A β-sheet poses a double chemical problem for a binder: its edge offers backbone hydrogen bonds, while its face mixes greasy side chains with polar ones that are costly to bury unpaired. The site considered here is such a surface, on a DUF3127 domain-containing protein from Phocaeicola vulgatus.

Target sequence: MIVEATGKVMQVLSKIEGVSAKTGKAWEKYTYLIEQSGMRPTSLVVSVFNYGEHVGELLNMGDTVIMSLRIEAHFVKDGQKWYNEVTAFNIVSFR

Starting minibinder, 76 residues: MSFEELIEQLLKAAGGGDEDAFRRAAKAFEKFAEKNGFSISSNDDDDDDDDDEVAYSRARLLLIFARYLLRELQSQ

Predicted starting complex, target first:
Amino acid sequence: MIVEATGKVMQVLSKIEGVSAKTGKAWEKYTYLIEQSGMRPTSLVVSVFNYGEHVGELLNMGDTVIMSLRIEAHFVKDGQKWYNEVTAFNIVSFR
Amino acid sequence: MSFEELIEQLLKAAGGGDEDAFRRAAKAFEKFAEKNGFSISSNDDDDDDDDDEVAYSRARLLLIFARYLLRELQSQ
């Protein structure tokens, strides 16, 4: 599922890194807490994959973001659980 | 062409139902925004580059950004 969303970067939650077995490319995955303001503020945990020349790119706390989001379920063998993962693949950021 | 003119073209194309006009207007707006120092990034894997749904999402994202900028320009 693909949707667009806006929000503010409230926290950098985590970073993991690895190498894709499919492509051989190094990657980083940053995970952020994004808050959408309104009458009832809501929060979303959003991951961003950085590859190759984009490795090291970081959203900053307080940035306003406009994002293209992919929402997909993934099975994590370590915990034997299904998770919905939200991944941003297009981002406009500004202060 | 000004940011305001490009935004108006994008909004008009988005309302017109012409898919190609909308995508062209969004691409023109994107180029102008980058030239004026806005950071617009794409972190897609190569596997998704040809997906029409992905391309439409980028155009919709730019439309949201254009609406934001228009409000900001009009607030002063």
């Amino acid at each position: 599922m693909i949707v667009e969303a806006t929000g503010k970067v409230m926290q950098v939650l985590s970073k993991i890194e690895g190498v894709s077995a499919k492509t051989g490319k190094a990657w980083e995955k940053y995970t952020y807490l994004i808050e959408q303001s309104g009458m009832r503020p809501t929060s979303l945990v959003v991951s961003v994959f950085n590859y190759g020349e984009h490795v090291g790119e970081l959203l900053n706390m307080g940035d306003t973001v406009i994002m293209s989001l992919r929402i997909e379920a993934h099975f994590v063998k370590d915990g034997q659980k299904w998770y919905n993962e939200v991944t941003a693949f297009n981002i406009v950021s500004f202060r | 062409m000004s940011f305001e003119e490009l935004i108006e073209q994008l909004l008009k194309a988005a309302g017109g139902g012409d898919e190609d006009a909308f995508r062209r207007a969004a691409k023109a707006f994107e180029k102008f925004a980058e030239k004026n120092g806005f950071s617009i990034s794409s972190n897609d894997d190569d596997d998704d580059d040809d997906d029409d749904e992905v391309a439409y999402s980028r155009a919709r994202l730019l439309l949201i950004f254009a609406r934001y900028l228009l409000r900001e320009l009009q607030s002063q």

All structures and changes in binding are computed, and none has been checked by experiment.

A short binder strand pairs with the target's backbone at Ile91, and a helix lies across target Ile66, Phe89, Val92 and Phe94. Each mutant is made from, and compared with, the working design, the best so far.

## Position 58

Changing arginine 58 to histidine is predicted to be harmless. In the helix, arginine lies against target Asn90 and hydrogen-bonds to it, whereas histidine only grazes Asn90 and Ser68. The bond appears dispensable, but without a gain the replacement is not kept.

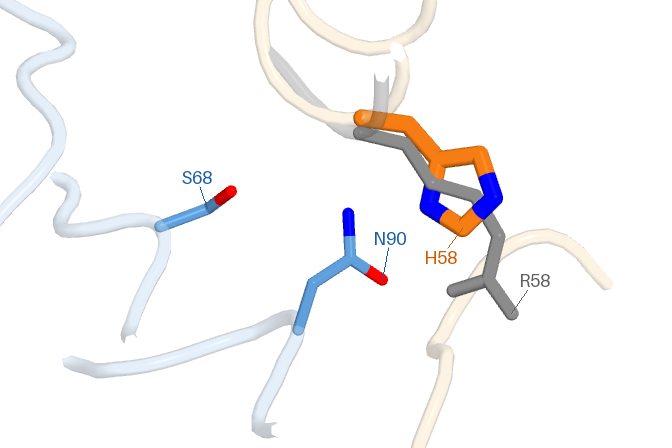
Arginine 58 (gray) to histidine (orange), with target Ser68 and Asn90 in blue. The close-ups each come from a single predicted structure, whose polar contacts are dashed; only those that persist from model to model count as bonds in the text.

## Positions 44 and 61

Aspartate 44 to glutamate, with leucine 61 to threonine, leaves computed binding about level. Loop residue 44 hardly meets the target in either form. In the helix, threonine retains leucine's contacts with target Ile66 and Met67 and hydrogen-bonds to Ser68, perhaps offsetting lost contacts with Asn90. Neither is adopted.

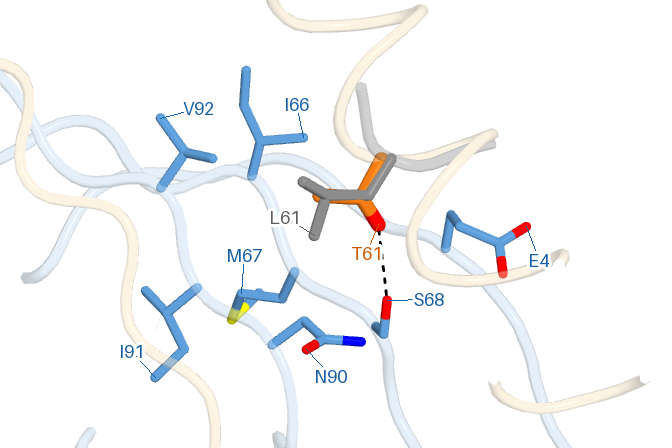
Leucine 61 to threonine, among target Ile66, Met67, Ser68 and Asn90.

## Position 48

Aspartate 48 to asparagine scores alongside the working design, which stands. Neutralizing this helical residue removes a salt bridge to target Arg70, suggesting that the pair contributes little.

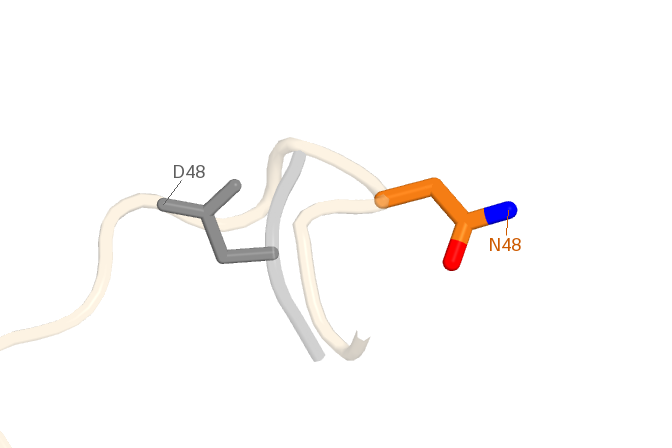
Aspartate 48 to asparagine, with the old binder overlaid on the new pose and no target residue near enough to draw.

## Positions 43 and 65

The mutant combining asparagine 43 to arginine and phenylalanine 65 to leucine is predicted to bind more tightly. In the loop, arginine keeps the backbone hydrogen bond to target Phe89 and now also rests against that residue. In the helix, leucine still covers target Ile66 and Val92 but leaves Phe94. Either replacement could be responsible, and both enter the working design.

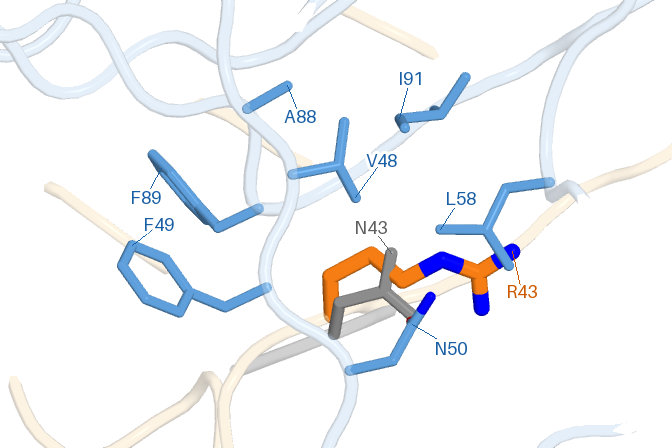
Asparagine 43 to arginine, near target Val48, Asn50 and Phe89.

## Position 64

Isoleucine 64 to methionine makes no appreciable predicted difference. Both side chains reach from the helix to target Glu4 and Ile66, so branching seems unimportant here. Isoleucine stays.

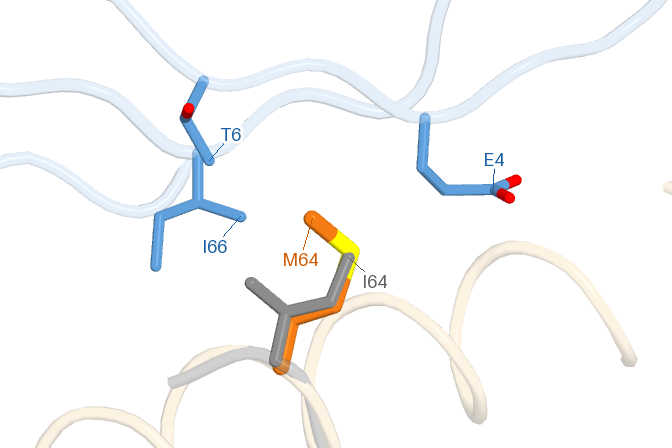
Isoleucine 64 to methionine, beside target Glu4, Thr6 and Ile66.

## Positions 40 and 57

Isoleucine 40 to lysine, with serine 57 to glutamine, brings a large predicted loss. The strand's isoleucine normally meets target Val92, and the helix's serine hydrogen-bonds to target Glu4 and Ser68. The mutant cannot be placed reliably, so added charge and added bulk both remain possible causes.

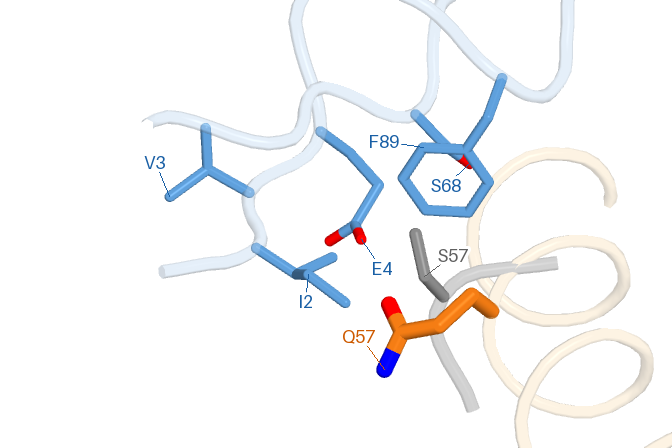
Serine 57 to glutamine, overlaid on the earlier pose, with target Glu4, Ser68 and Phe89.

## Position 41

With serine 41 to tyrosine, computed binding holds steady. The strand keeps its backbone bond to target Ile91, while tyrosine contacts target Val48, Leu58 and Ile91 and hydrogen-bonds to the Phe49 backbone. Extra contacts need not bring a net gain, and serine remains.

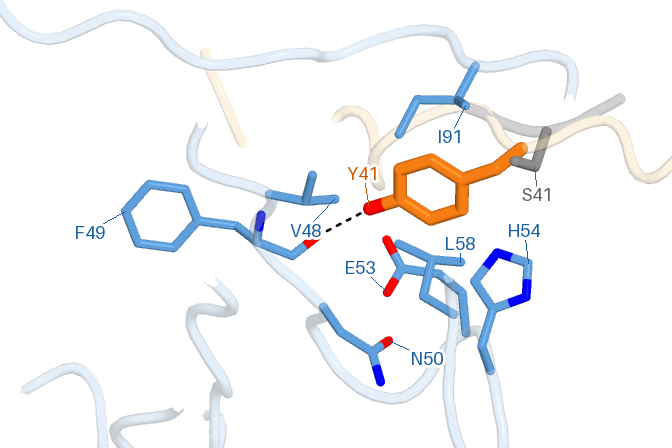
Serine 41 to tyrosine, with target Val48, Phe49, Leu58 and Ile91.

## Positions 42 and 43

Serine 42 to valine, together with arginine 43 to tryptophan, scores below the working design. Residue 42 makes only glancing contact either way. Tryptophan lies against target Val48, His54, Leu58, Phe89 and Ile91, but the backbone bond to Phe89 disappears, as do contacts elsewhere with target Phe94 and Glu4. The pair may shift the binder's seating and is discarded.

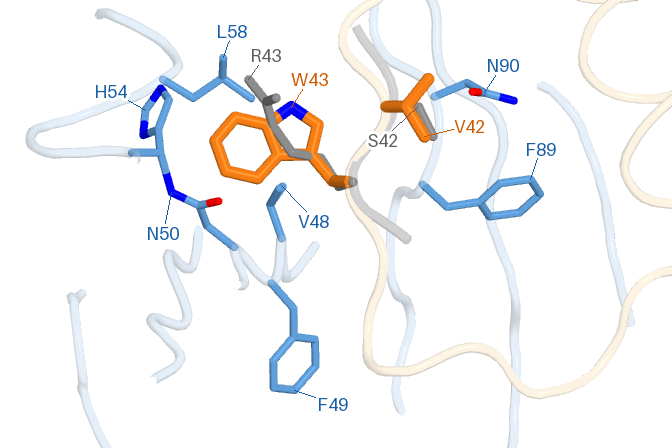
Serine 42 to valine and arginine 43 to tryptophan, near target His54, Phe89 and Asn90.

## Position 39

Computed binding goes up on changing serine 39 to arginine. Both strand residues make the same backbone hydrogen bond with target Ser93, so the contacts do not explain the gain. Arg39 joins the working design.

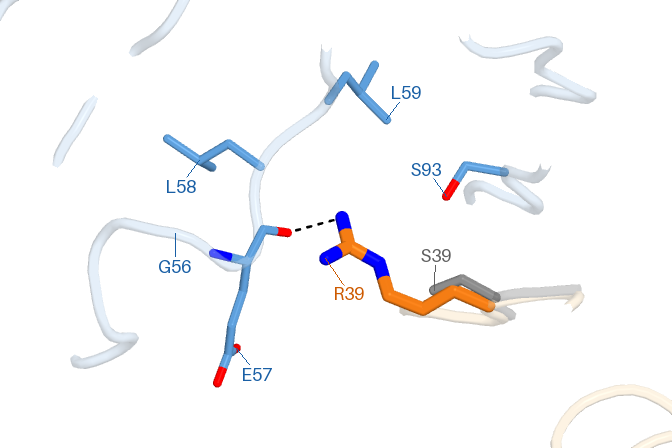
Serine 39 to arginine, with target Glu57, Leu58 and Ser93.

## Position 61

Leucine 61 to isoleucine is predicted to be helpful and is carried forward. The side chain keeps target Ile66, Met67 and Asn90 as neighbors, gives up Ser68 and Val92, and picks up Glu4, which binder Ile64 releases. Because the two residues are isomers, the benefit probably comes from shape, with branching nearer the backbone suiting this patch.

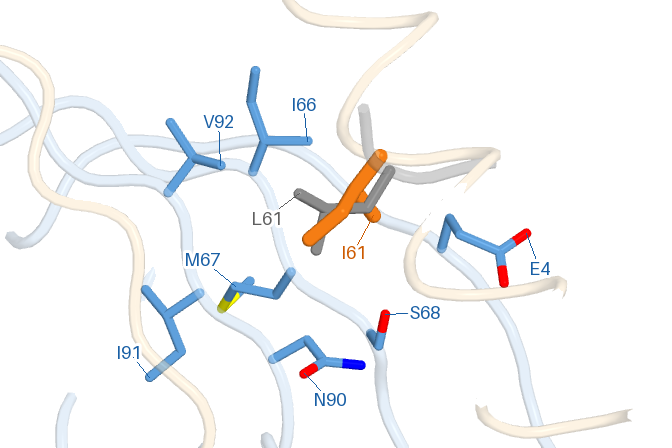
Leucine 61 to isoleucine, among target Glu4, Ile66, Met67 and Asn90.

## Positions 60 and 65

Arginine 60 to alanine, with leucine 65 to glutamine, is predicted to be very harmful. No dependable pose emerges. Alanine cannot form the helix's salt bridge to target Glu4, and glutamine would offer a polar amide to nonpolar target Ile66 and Val92. The two effects cannot be separated.

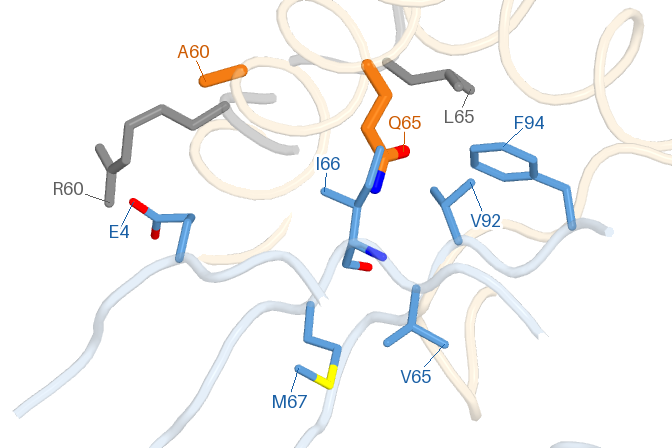
Arginine 60 to alanine and leucine 65 to glutamine, overlaid on the earlier pose, with target Glu4, Ile66 and Val92.

## Positions 41 and 65

When serine 41 to threonine accompanies leucine 65 to alanine, computed binding goes down steeply. Threonine preserves the backbone bond to target Ile91, while alanine reaches target Val92 but no longer Ile66. Lost hydrophobic cover is a plausible cause, although threonine may contribute.

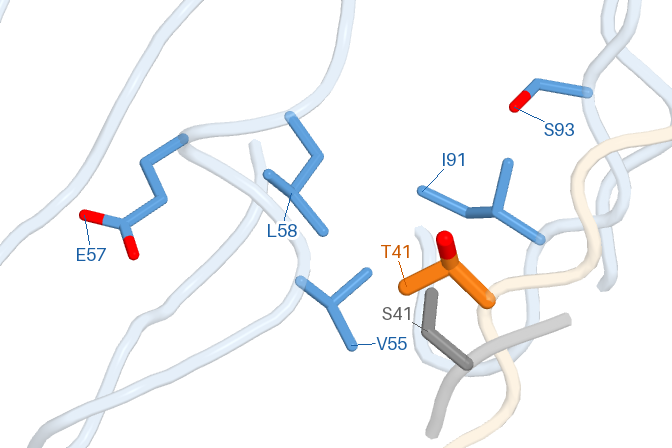
Serine 41 to threonine, near target Leu58, Ile91 and Ser93.

## Position 40

Isoleucine 40 to lysine, on its own, scores far below the working design. Again the pose is uncertain, but a charged group is probably a poor partner for target Val92. This replacement could account for the earlier double mutant's loss, leaving the effect of glutamine 57 unknown.

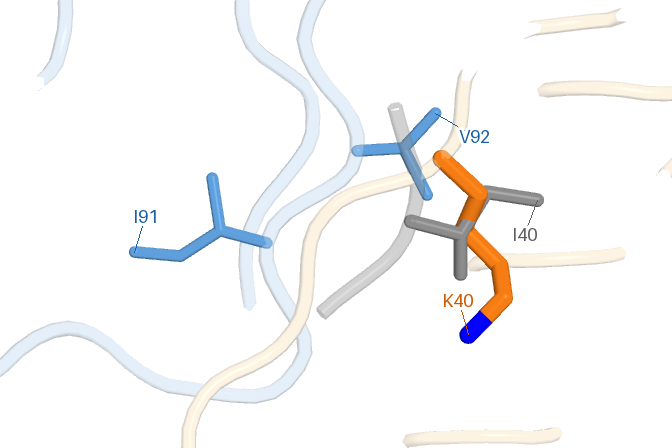
Isoleucine 40 to lysine, with target Ile91 and Val92.

## Position 53

A mutant changing glutamate 53 to tyrosine is predicted to bind much more weakly. Both residues touch target Ile2, and the helix even gains contacts elsewhere. However, binder Arg43 loses a salt bridge to target Glu57 that is present in the working design. An indirect rearrangement may matter, since the local contacts do not explain the drop.

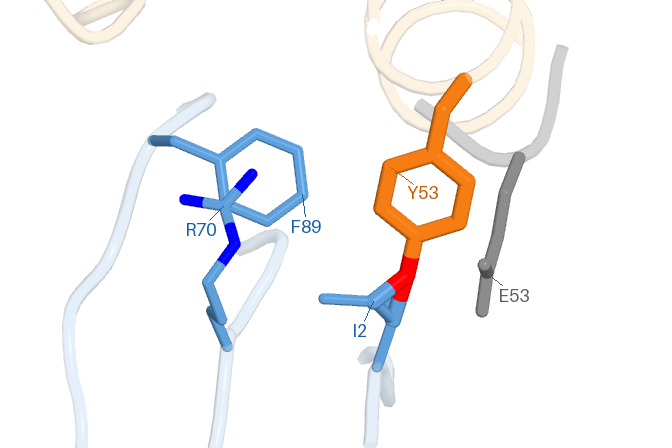
Glutamate 53 to tyrosine, beside target Ile2, Arg70 and Phe89.

## Position 45

Aspartate 45 to valine is predicted to be harmless. This loop residue merely brushes the target, at Tyr51 before and Arg70 after. New hydrogen bonds from binder Ser42 and Arg43 bring no evident advantage, and aspartate is retained.

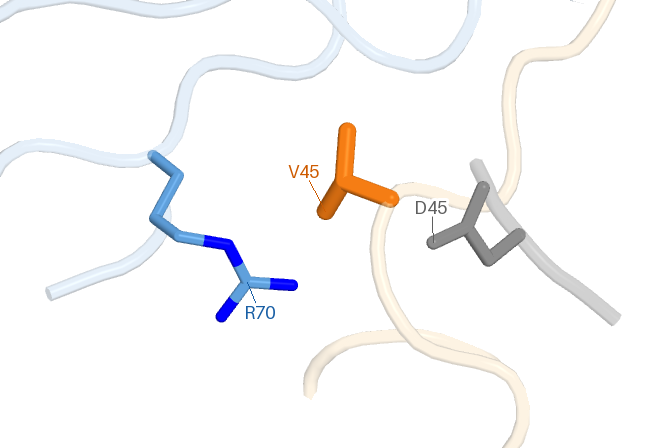
Aspartate 45 to valine near target Arg70, with the old binder overlaid on the new pose.

## Positions 61 and 68

Pairing isoleucine 61 to glutamine with tyrosine 68 to phenylalanine gives a large predicted loss. The model finds no trustworthy pose. Glutamine would bring an amide against target Ile66 and Met67, while phenylalanine removes a hydroxyl from the helix near target Phe94. Either could matter, and threonine's earlier tolerance at 61 argues against blaming polarity alone.

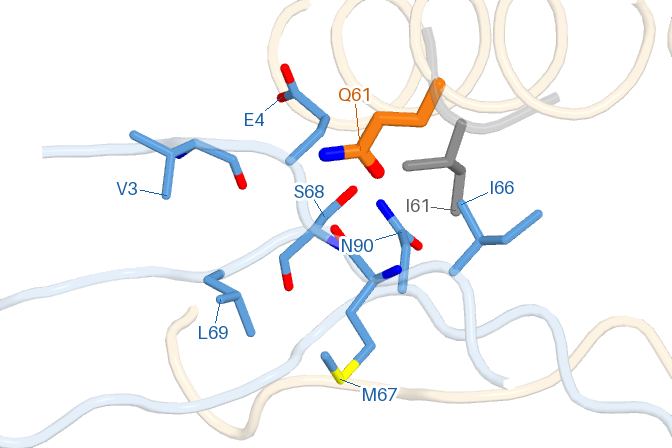
Isoleucine 61 to glutamine, overlaid on the earlier pose, with target Glu4, Ile66, Met67 and Asn90.

## Positions 65 and 68

Leucine 65 to alanine, with tyrosine 68 to phenylalanine, sends computed binding sharply down. Alanine again loses target Ile66, although phenylalanine now touches both Ile66 and Phe94. The recurrence points toward alanine, but the phenylalanine also appears in two poor mutants, and neither is tested alone.

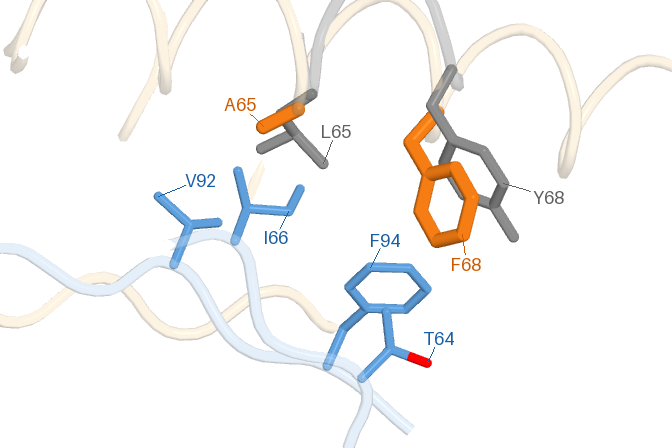
Leucine 65 to alanine and tyrosine 68 to phenylalanine, with target Ile66, Val92 and Phe94.

## Position 43

Arginine 43 to lysine scores level with the working design and is not adopted. Lysine rests against target His54, giving up arginine's contacts with target Val48, Asn50, Glu57 and Phe89. A long, positive side chain may matter more than any particular partner.

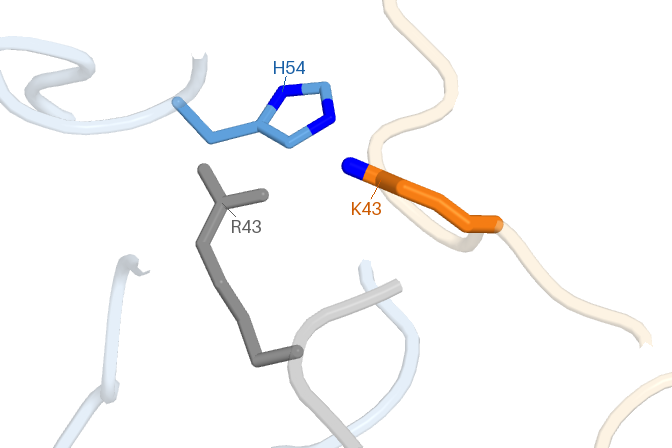
Arginine 43 to lysine near target His54, with the old binder overlaid on the new pose.

## The resulting design

The best design carries serine 39 to arginine, asparagine 43 to arginine, leucine 61 to isoleucine and phenylalanine 65 to leucine. Its interface is confidently modelled, and it is predicted to bind far more tightly than the starting design.

Final sequence: MSFEELIEQLLKAAGGGDEDAFRRAAKAFEKFAEKNGFRISSRDDDDDDDDDEVAYSRARILLILARYLLRELQSQ

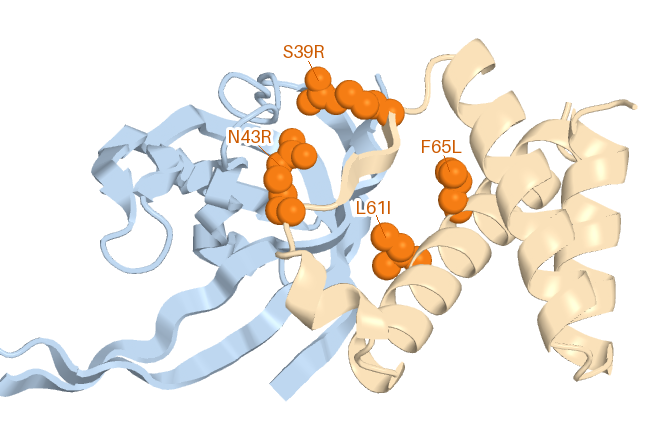
The final complex, with the target pale blue, the binder pale orange and side chains that differ from the start as orange spheres.

The predictions favor a binder that pairs with the sheet's edge and covers its hydrophobic face. Along the edge, binder residues 39, 41 and 43 make backbone bonds to target Ser93, Ile91 and Phe89. Arginine is preferred to serine at 39, where in the final model it also bonds to the backbone of target Leu58. Position 40 is suited by nonpolar isoleucine against target Val92, and position 43 by arginine or lysine.

On the face, the favored helix has isoleucine at 61 and leucine at 65 around target Ile66, isoleucine or methionine at 64, and glutamate at 53. Binder Ser57, Arg60 and Tyr68 are prudent to keep, though they are altered only in pairs.

The predictions argue against lysine at 40 and tyrosine at 53 and, less certainly, against tryptophan at 43, glutamine at 61 and small or polar residues at 65. The polar contacts at 48 and 58 appear individually expendable, and a longer list of contacts is no assurance of tighter computed binding.